User: What is the target, and where does the nanobody sit?

Target sequence: MEAYGEKVWLIPDAYFPTYSSGRFPSHEAVCLLNTGERDANVELTLFFEEREPLTGFCVTCPAARTRHVRMDQLKSEEGHGIPAGVPYSILVQSDIPIVVQYSRMDTTQAEMALMTTMAYQGNGNGR

Starting nanobody: DVQLVESGGGLVQPGGSLRLSCAASGFTSDDSYMGWFRQAPGKEREFIGAIIWVIGLPFYAVSEWGRFTISRDNSKNTLYLQMNSLRPEDTAVYYCAARLLFRSGTREEYRYWGQGTLVTVSS

Modelled complex:
Amino acid sequence: MEAYGEKVWLIPDAYFPTYSSGRFPSHEAVCLLNTGERDANVELTLFFEEREPLTGFCVTCPAARTRHVRMDQLKSEEGHGIPAGVPYSILVQSDIPIVVQYSRMDTTQAEMALMTTMAYQGNGNGR
Amino acid sequence: DVQLVESGGGLVQPGGSLRLSCAASGFTSDDSYMGWFRQAPGKEREFIGAIIWVIGLPFYAVSEWGRFTISRDNSKNTLYLQMNSLRPEDTAVYYCAARLLFRSGTREEYRYWGQGTLVTVSS
Repeated sequence: MEAYGEKVWLIPDAYFPTYSSGRFPSHEAVCLLNTGERDANVELTLFFEEREPLTGFCVTCPAARTRHVRMDQLKSEEGHGIPAGVPYSILVQSDIPIVVQYSRMDTTQAEMALMTTMAYQGNGNGR
Repeated sequence: DVQLVESGGGLVQPGGSLRLSCAASGFTSDDSYMGWFRQAPGKEREFIGAIIWVIGLPFYAVSEWGRFTISRDNSKNTLYLQMNSLRPEDTAVYYCAARLLFRSGTREEYRYWGQGTLVTVSS
């Protein structure tokens, strides 16, 4: 049975600050929803303004579950983290359809800022 | 079984052009990165660039100054490398390679390789 959502998603604007203020750390999450009957295997590709894309960021979202992927804690299979303080974009690919949301909390000041958006759906048509 | 077959190599004069092809089979291309590498005599293999197959988006090593273009034909499951303004230092064996997505473990590297096609740039 096919799950709801898409297999390709794009998030043009991602960033987490290099420091935090107060008791809540600055962070961002890519939130996955799997409405399917089997685990979703997901890979993230990161795009930057000044460097080549980074690949190899693998996560799993179990069947009938959500997974909130903390980008500040995510490591590639080679063990590399995502650079803090550098703007980037995210391509999300999944082997089954999922639904993707992005959120970011900036606590660099006492006036905390939150933003969230659904990721942009890449279509299954290819190009 | 996964197979990658390069073609299009040969002898070309400096300033000339060549297009290399890599026919792929045995896997779902949308679930892959496909790329080009080369190895000049006495040097280590170097990355040229790759394509994110599902969206058809190429990206290149910083050292590639716009003389090379990577593309794909999704209907033929074929990767291309268009090389323009060729120089003698471009002489090398050119390899097609694939990294398959969604495999656990150490799948961040290119695991599948063609046999290579020789490009010689000489007057």

Advisor: The target is sensory rhodopsin transducer. Its site spans strands carrying hydrophobic Phe47 and Leu91, polar Gln93 and acidic Glu43, plus loops carrying Pro53, Thr55, Glu77 and Glu78. All structures and outcomes here are computed predictions, untested by experiment.

Numbering is sequential along each chain, not an antibody scheme. Mutated residues are always the binder's, and their contact partners the target's. Each variant is compared with the baseline, the best design so far.

User: What does Phe59Ile/Arg99Ile do?

Advisor: Phe59 in CDR2 rests against target Pro53, and Arg99 in CDR3 forms a salt bridge with Glu43. The pair is predicted to diminish binding. Ile59 meets Glu52 and Pro53, but Ile99 has no lasting partner. Binder Arg107 takes over the bridge, perhaps compensating only partly.

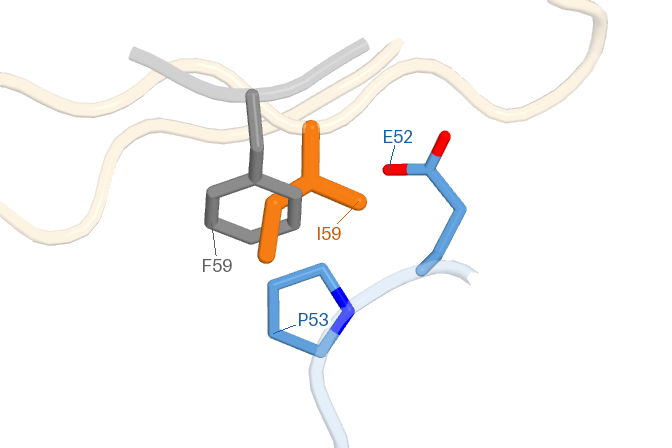
Phe59Ile beside target Glu52 and Pro53, with the old side chain gray, the new one orange and target residues blue. In every panel, a dashed line is a polar contact in that particular model; the text counts only contacts that most of the models share.

User: And Arg99Thr?

Advisor: Here only the arginine paired with target Glu43 changes. This is predicted to diminish binding greatly, leaving no reliable pose. Threonine is short and neutral, so the lost charge pairing is the likely cause.

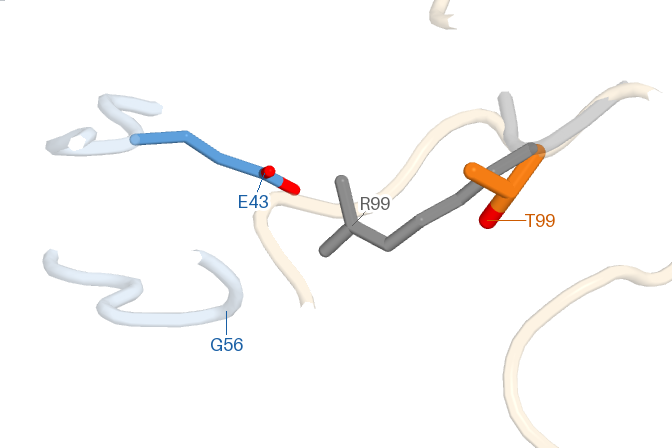
Arg99Thr overlaid on the baseline pose, near target Glu43 and Gly56.

User: What about Gly56Tyr/Leu101Trp?

Advisor: Gly56 in CDR2 grazes target Arg127, while Leu101 in CDR3 brushes Glu43 and Gln93. The variant is predicted to diminish binding sharply, and its placement becomes uncertain. Either large ring might crowd the interface.

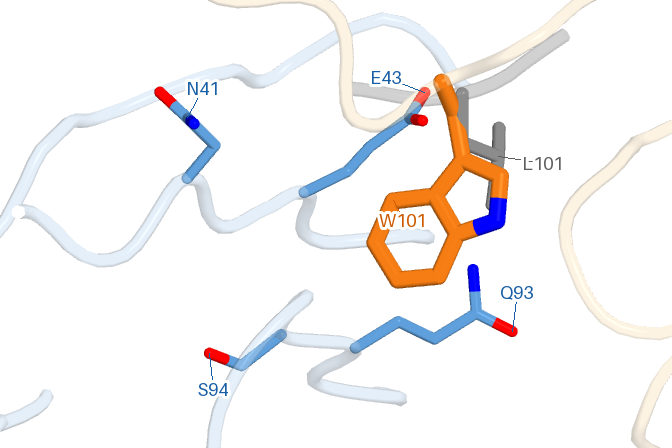
Leu101Trp with target Asn41, Glu43, Gln93 and Ser94.

User: How does Leu57Arg fare?

Advisor: Leu57 in CDR2 lies against target Phe47. Arginine there is predicted to diminish binding. It only skims the ring, suggesting that a long, charged side chain covers this hydrophobic spot poorly. Binder Glu109 also ends up near the like-charged target Glu78.

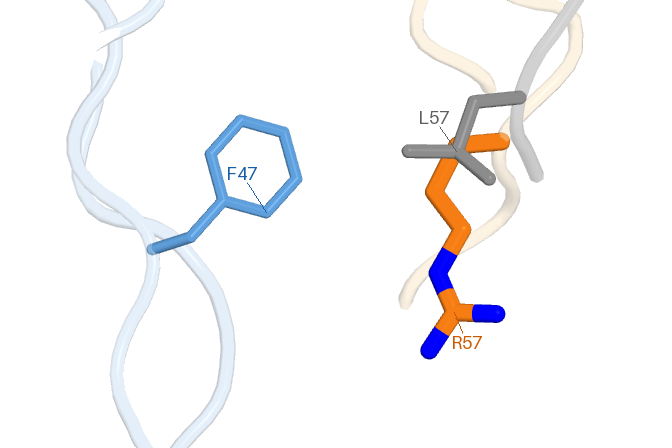
Leu57Arg beside target Phe47.

User: What happens with Asp30Tyr/Ile52Phe?

Advisor: Asp30 in CDR1 lightly touches target Gln93, and Ile52 in CDR2 nestles against Phe47 and Leu91. Together the mutations are predicted to diminish binding greatly. No dependable pose emerges. Phenylalanine may be too bulky for the patch, though the tyrosine could also be responsible.

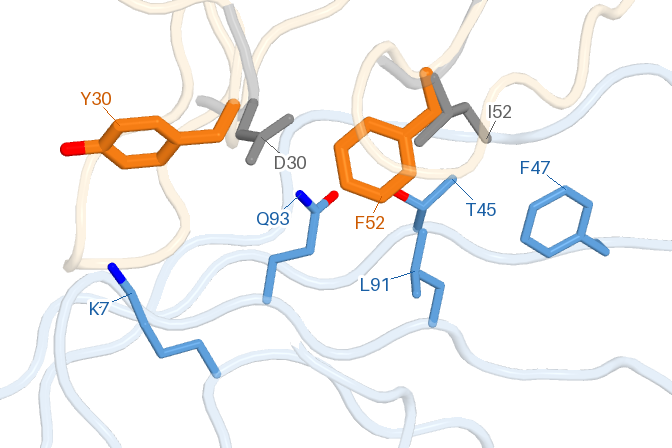
Asp30Tyr/Ile52Phe overlaid on the baseline pose, near target Phe47, Leu91 and Gln93.

User: And Ile55Thr/Phe59Ile/Arg99Asn/Ser104Lys?

Advisor: Ile55 in CDR2 has a backbone hydrogen bond with target Arg127, Phe59 meets Pro53, and Arg99 pairs with Glu43. Ser104 in CDR3 has no regular partner. This set is predicted to diminish binding severely, with no clear docking. Losing the salt bridge plausibly contributes.

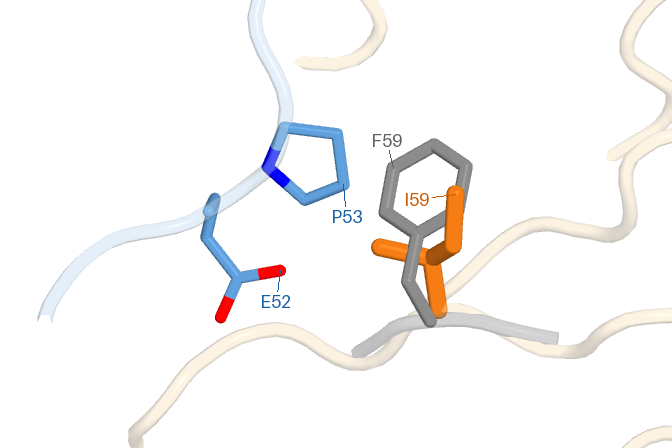
Phe59Ile overlaid on the baseline pose, near target Glu52 and Pro53.

User: What does Tyr33His do?

Advisor: Tyr33 in CDR1 hydrogen-bonds to target Thr45 and leans on Thr55. Histidine is predicted to boost binding, and it joins the baseline. It keeps the Thr55 contact but loses the hydrogen bond, so contacts alone don't explain the gain. The smaller ring may fit more easily.

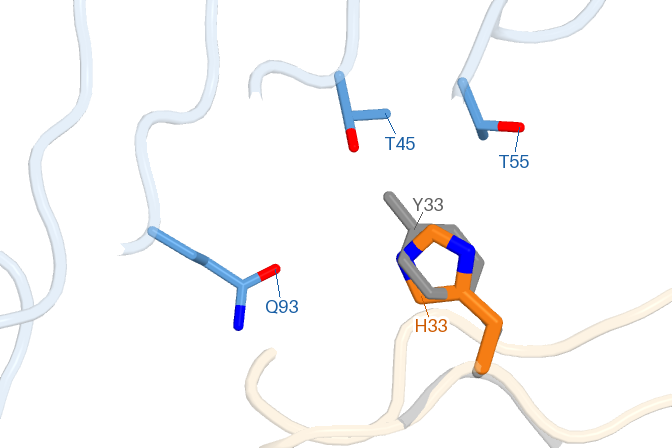
Tyr33His with target Thr45, Thr55 and Gln93.

User: What about His33Val/Phe59Arg/Gly105Tyr/Glu108Leu?

Advisor: His33 touches target Thr55, and Phe59 covers Glu52 and Pro53. In CDR3, Gly105 has no stable contact and Glu108 meets Gly56. The combination is predicted to diminish binding greatly. The binder cannot be placed reliably, possibly because the rings facing the target loop are gone.

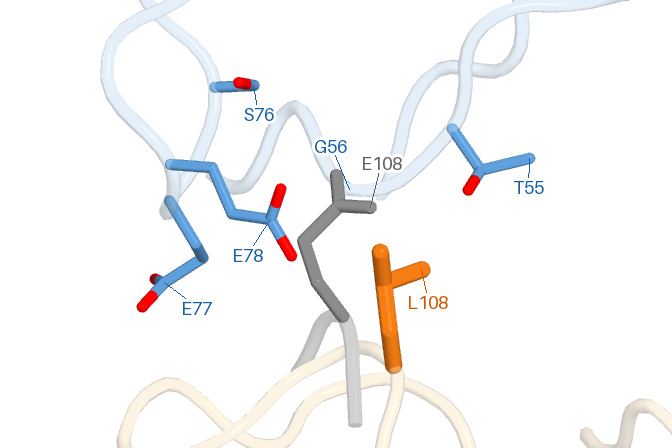
Glu108Leu with target Gly56, Glu77 and Glu78.

User: And Leu57Thr/Glu109Asp?

Advisor: Leu57 sits on target Phe47, while Glu109 in CDR3 has no steady partner. This pair is predicted to boost binding and is carried forward. Thr57 retains Phe47, and Asp109 stays free. Binder Phe59 gains target Thr55, and binder Thr106 gains Glu78. Shorter side chains may let the loops settle closer, but neither mutation can be credited alone.

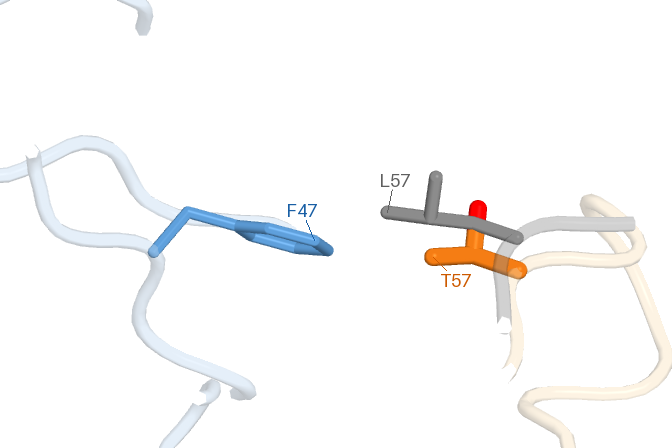
Leu57Thr beside target Phe47.

User: How does His33Tyr/Val54Ile/Thr106Asn/Arg107Lys fare?

Advisor: His33 contacts target Thr55, and Val54 in CDR2 contacts Gln93. In CDR3, Thr106 rests on Glu78, which Arg107 grazes. These mutations are predicted to diminish binding. Tyr33 regains its Thr45 hydrogen bond, but Ile54 only brushes Val8 and Gln93, and Asn106 and Lys107 merely skim Glu77. Looser packing may be the cost.

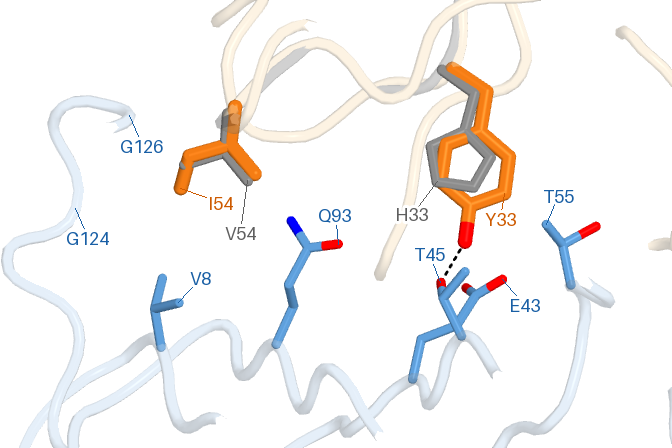
His33Tyr/Val54Ile with target Val8, Thr45, Thr55 and Gln93.

User: What happens with Asp30Pro/Leu101His/Phe102Ser/Thr106Pro?

Advisor: Asp30 now has a backbone hydrogen bond with target Gln93, Leu101 brushes Glu43 and Gln93, and Thr106 meets Glu78. Phe102 in CDR3 spreads across Asn41 to Glu43 and Gln93 to Asp95. The variant is predicted to diminish binding sharply, without a trustworthy pose. Serine probably cannot replace that broad ring, and the prolines may distort their loops.

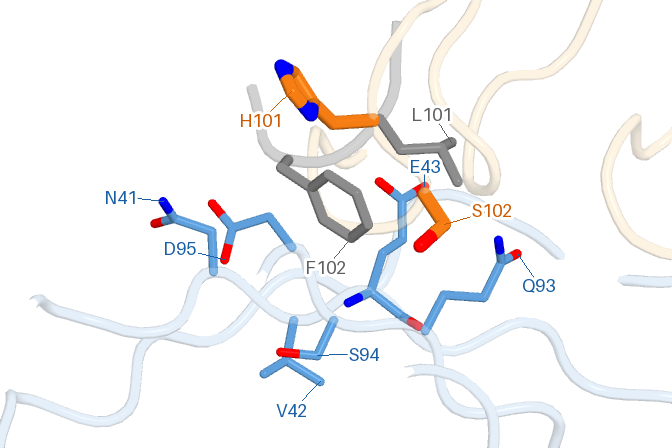
Leu101His/Phe102Ser overlaid on the baseline pose, near target Asn41, Glu43, Gln93 and Asp95.

User: What about Thr28Asp/Arg103Glu/Glu108His/Tyr110Phe?

Advisor: Arg103 in CDR3 just reaches target Cys58. Thr28 in CDR1 and Glu108 and Tyr110 in CDR3 have no persistent contacts in this baseline. The set is predicted to boost binding, so all four are kept.

His108 lies against target Glu77 and makes a backbone hydrogen bond with it, while the other three lack steady partners. Binder Phe102 loses Glu43, and Thr106 loses Glu78. Removing a negative charge beside the acidic loop may help, though that effect isn't isolated.

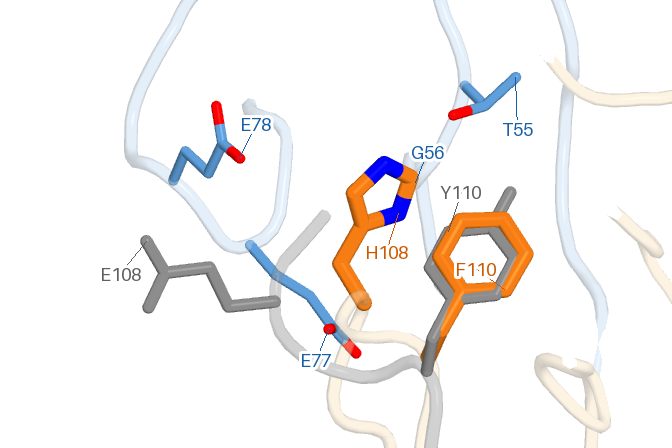
Glu108His/Tyr110Phe near target Glu77 and Glu78, with the old binder overlaid on the new pose.

User: And Ile55Phe/Arg99Asn?

Advisor: Ile55 now sits against target Phe47 and Leu91, and Arg99 still pairs with Glu43. Replacing both is predicted to diminish binding greatly. No convincing pose remains. The missing bridge could suffice, so the effect of phenylalanine is unclear.

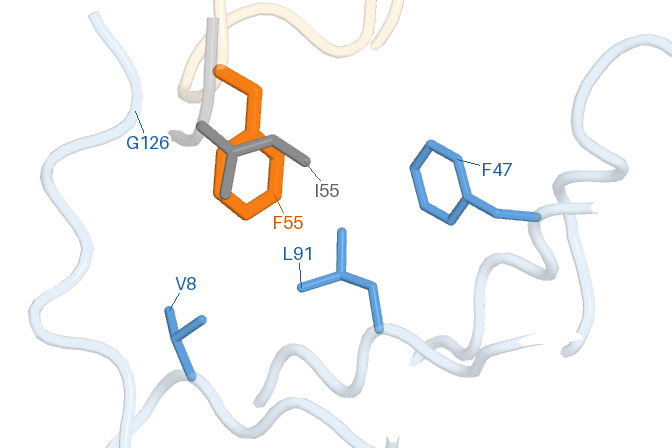
Ile55Phe with target Val8, Phe47 and Leu91.

User: What does His33Tyr do alone?

Advisor: His33 rests on target Thr55. Restoring tyrosine is predicted to diminish binding. The Thr45 hydrogen bond returns, but binder Ile55 loses Phe47, Phe59 loses Thr55, and His108 loses its hydrogen bond with Glu77. The larger ring seems to gain one bond at the expense of the wider fit.

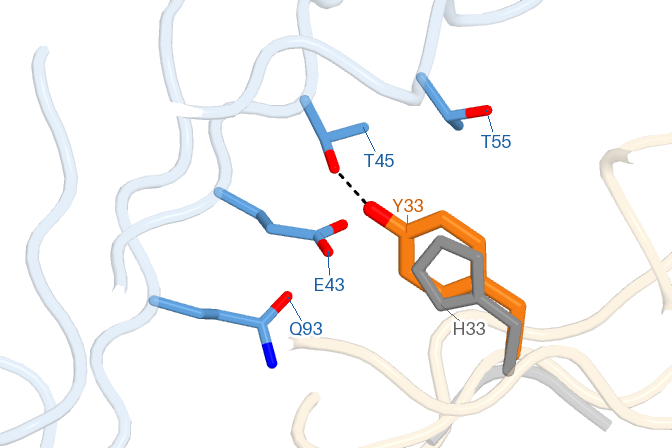
His33Tyr with target Glu43, Thr45, Thr55 and Gln93.

User: How does Ile52Tyr/Ile55Met/Phe102Lys/Arg107Asn fare?

Advisor: Both isoleucines touch target Phe47, and Ile55 also meets Leu91. Phe102 covers the patch around Asn41 and Gln93, while Arg107 grazes Glu77. This variant is predicted to diminish binding severely. Its pose is unresolved, plausibly because two packing areas are disturbed at once.

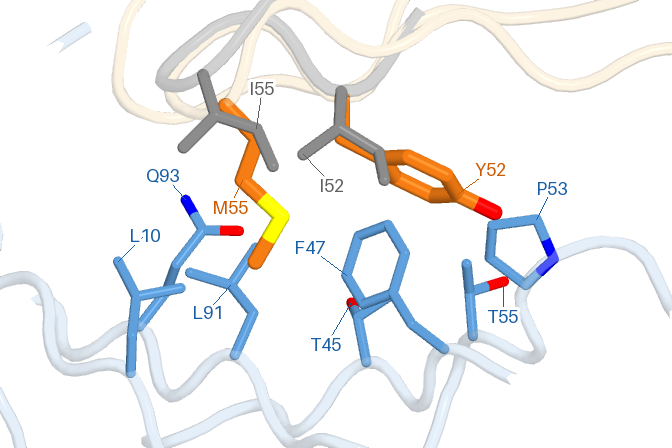
Ile52Tyr/Ile55Met overlaid on the baseline pose, near target Phe47, Pro53 and Leu91.

User: And Asp31Glu/His33Val/Thr106Ser/His108Glu?

Advisor: Asp31 in CDR1 skims target Lys7, His33 meets Thr55, and His108 holds Glu77, which Thr106 brushes. The mutations are predicted to diminish binding greatly. Glu31, Val33 and Ser106 only graze Asp95, Thr55 and Glu77, respectively. Glu108 disengages, perhaps repelled by the acidic loop. Binder Leu101 gains Glu43, but Phe59 loses Thr55, and framework Tyr60 loses its backbone hydrogen bond with Glu52.

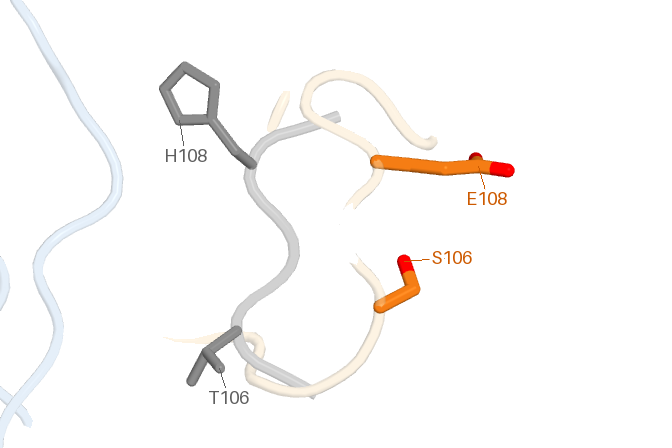
Thr106Ser/His108Glu, with the old binder overlaid on the new pose and no target residue close enough to draw.

User: What about Asp30Tyr/Ile52Glu/Val54Leu/Phe102Val?

Advisor: Asp30, Val54 and Phe102 converge on target Gln93, and Ile52 contacts Phe47. Changing them is predicted to diminish binding sharply, leaving no credible pose. A charge against Phe47 and the loss of the binder's ring are both plausible causes.

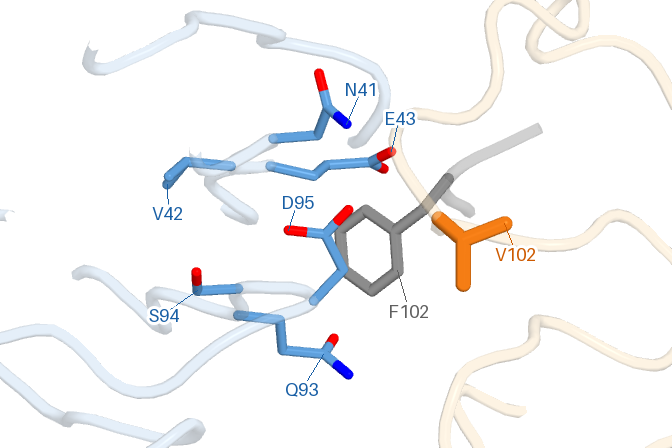
Phe102Val overlaid on the baseline pose, near target Asn41, Val42, Gln93 and Asp95.

User: What does Thr106His do?

Advisor: Thr106 only brushes target Glu77. Histidine is predicted to leave binding about the same, so the baseline stays. His106 has no lasting contact, and framework Arg72 is no longer near the like-charged target Arg127. The position appears peripheral.

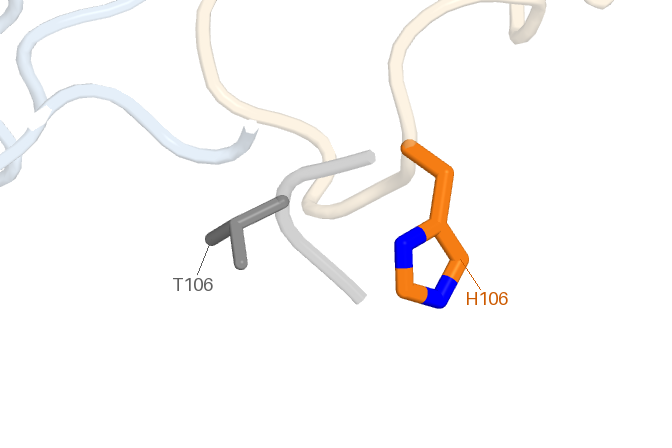
Thr106His, with the old binder overlaid on the new pose and no target residue close enough to draw.

User: Which design is best overall?

Advisor: The one carrying Thr28Asp/Tyr33His/Leu57Thr/Arg103Glu/Glu108His/Glu109Asp/Tyr110Phe. Together these are predicted to boost binding greatly over the start, with moderate confidence in the modelled interface.

Final sequence: DVQLVESGGGLVQPGGSLRLSCAASGFDSDDSHMGWFRQAPGKEREFIGAIIWVIGTPFYAVSEWGRFTISRDNSKNTLYLQMNSLRPEDTAVYYCAARLLFESGTRHDFRYWGQGTLVTVSS

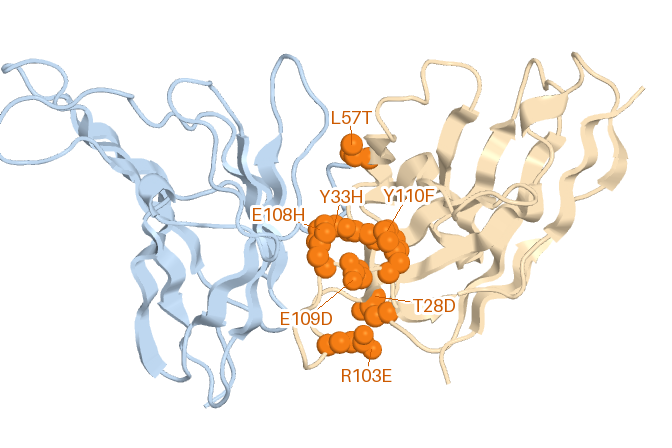
The final complex, with the target pale blue, the binder pale orange and side chains that differ from the start as orange spheres.

User: What does this target want from a binder?

Advisor: The predictions favor Arg99 pairing with target Glu43, and histidine over tyrosine at binder position 33, against Thr55. Single mutations support both.

With less direct evidence, they favor compact CDR2 side chains, Ile52, Ile55 and Thr57, around target Phe47, and Val54 against Gln93. Aromatic rings suit the flanks, with binder Phe59 over Pro53 and Phe102 across Asn41 and Gln93. Histidine appears to suit binder position 108 better than glutamate, beside acidic Glu77.

They argue against removing the salt bridge, putting charge against target Phe47 and, more tentatively, adding bulky rings at binder position 52 or giving up Phe102. An extra hydrogen bond is not expected to help if it loosens the surrounding fit.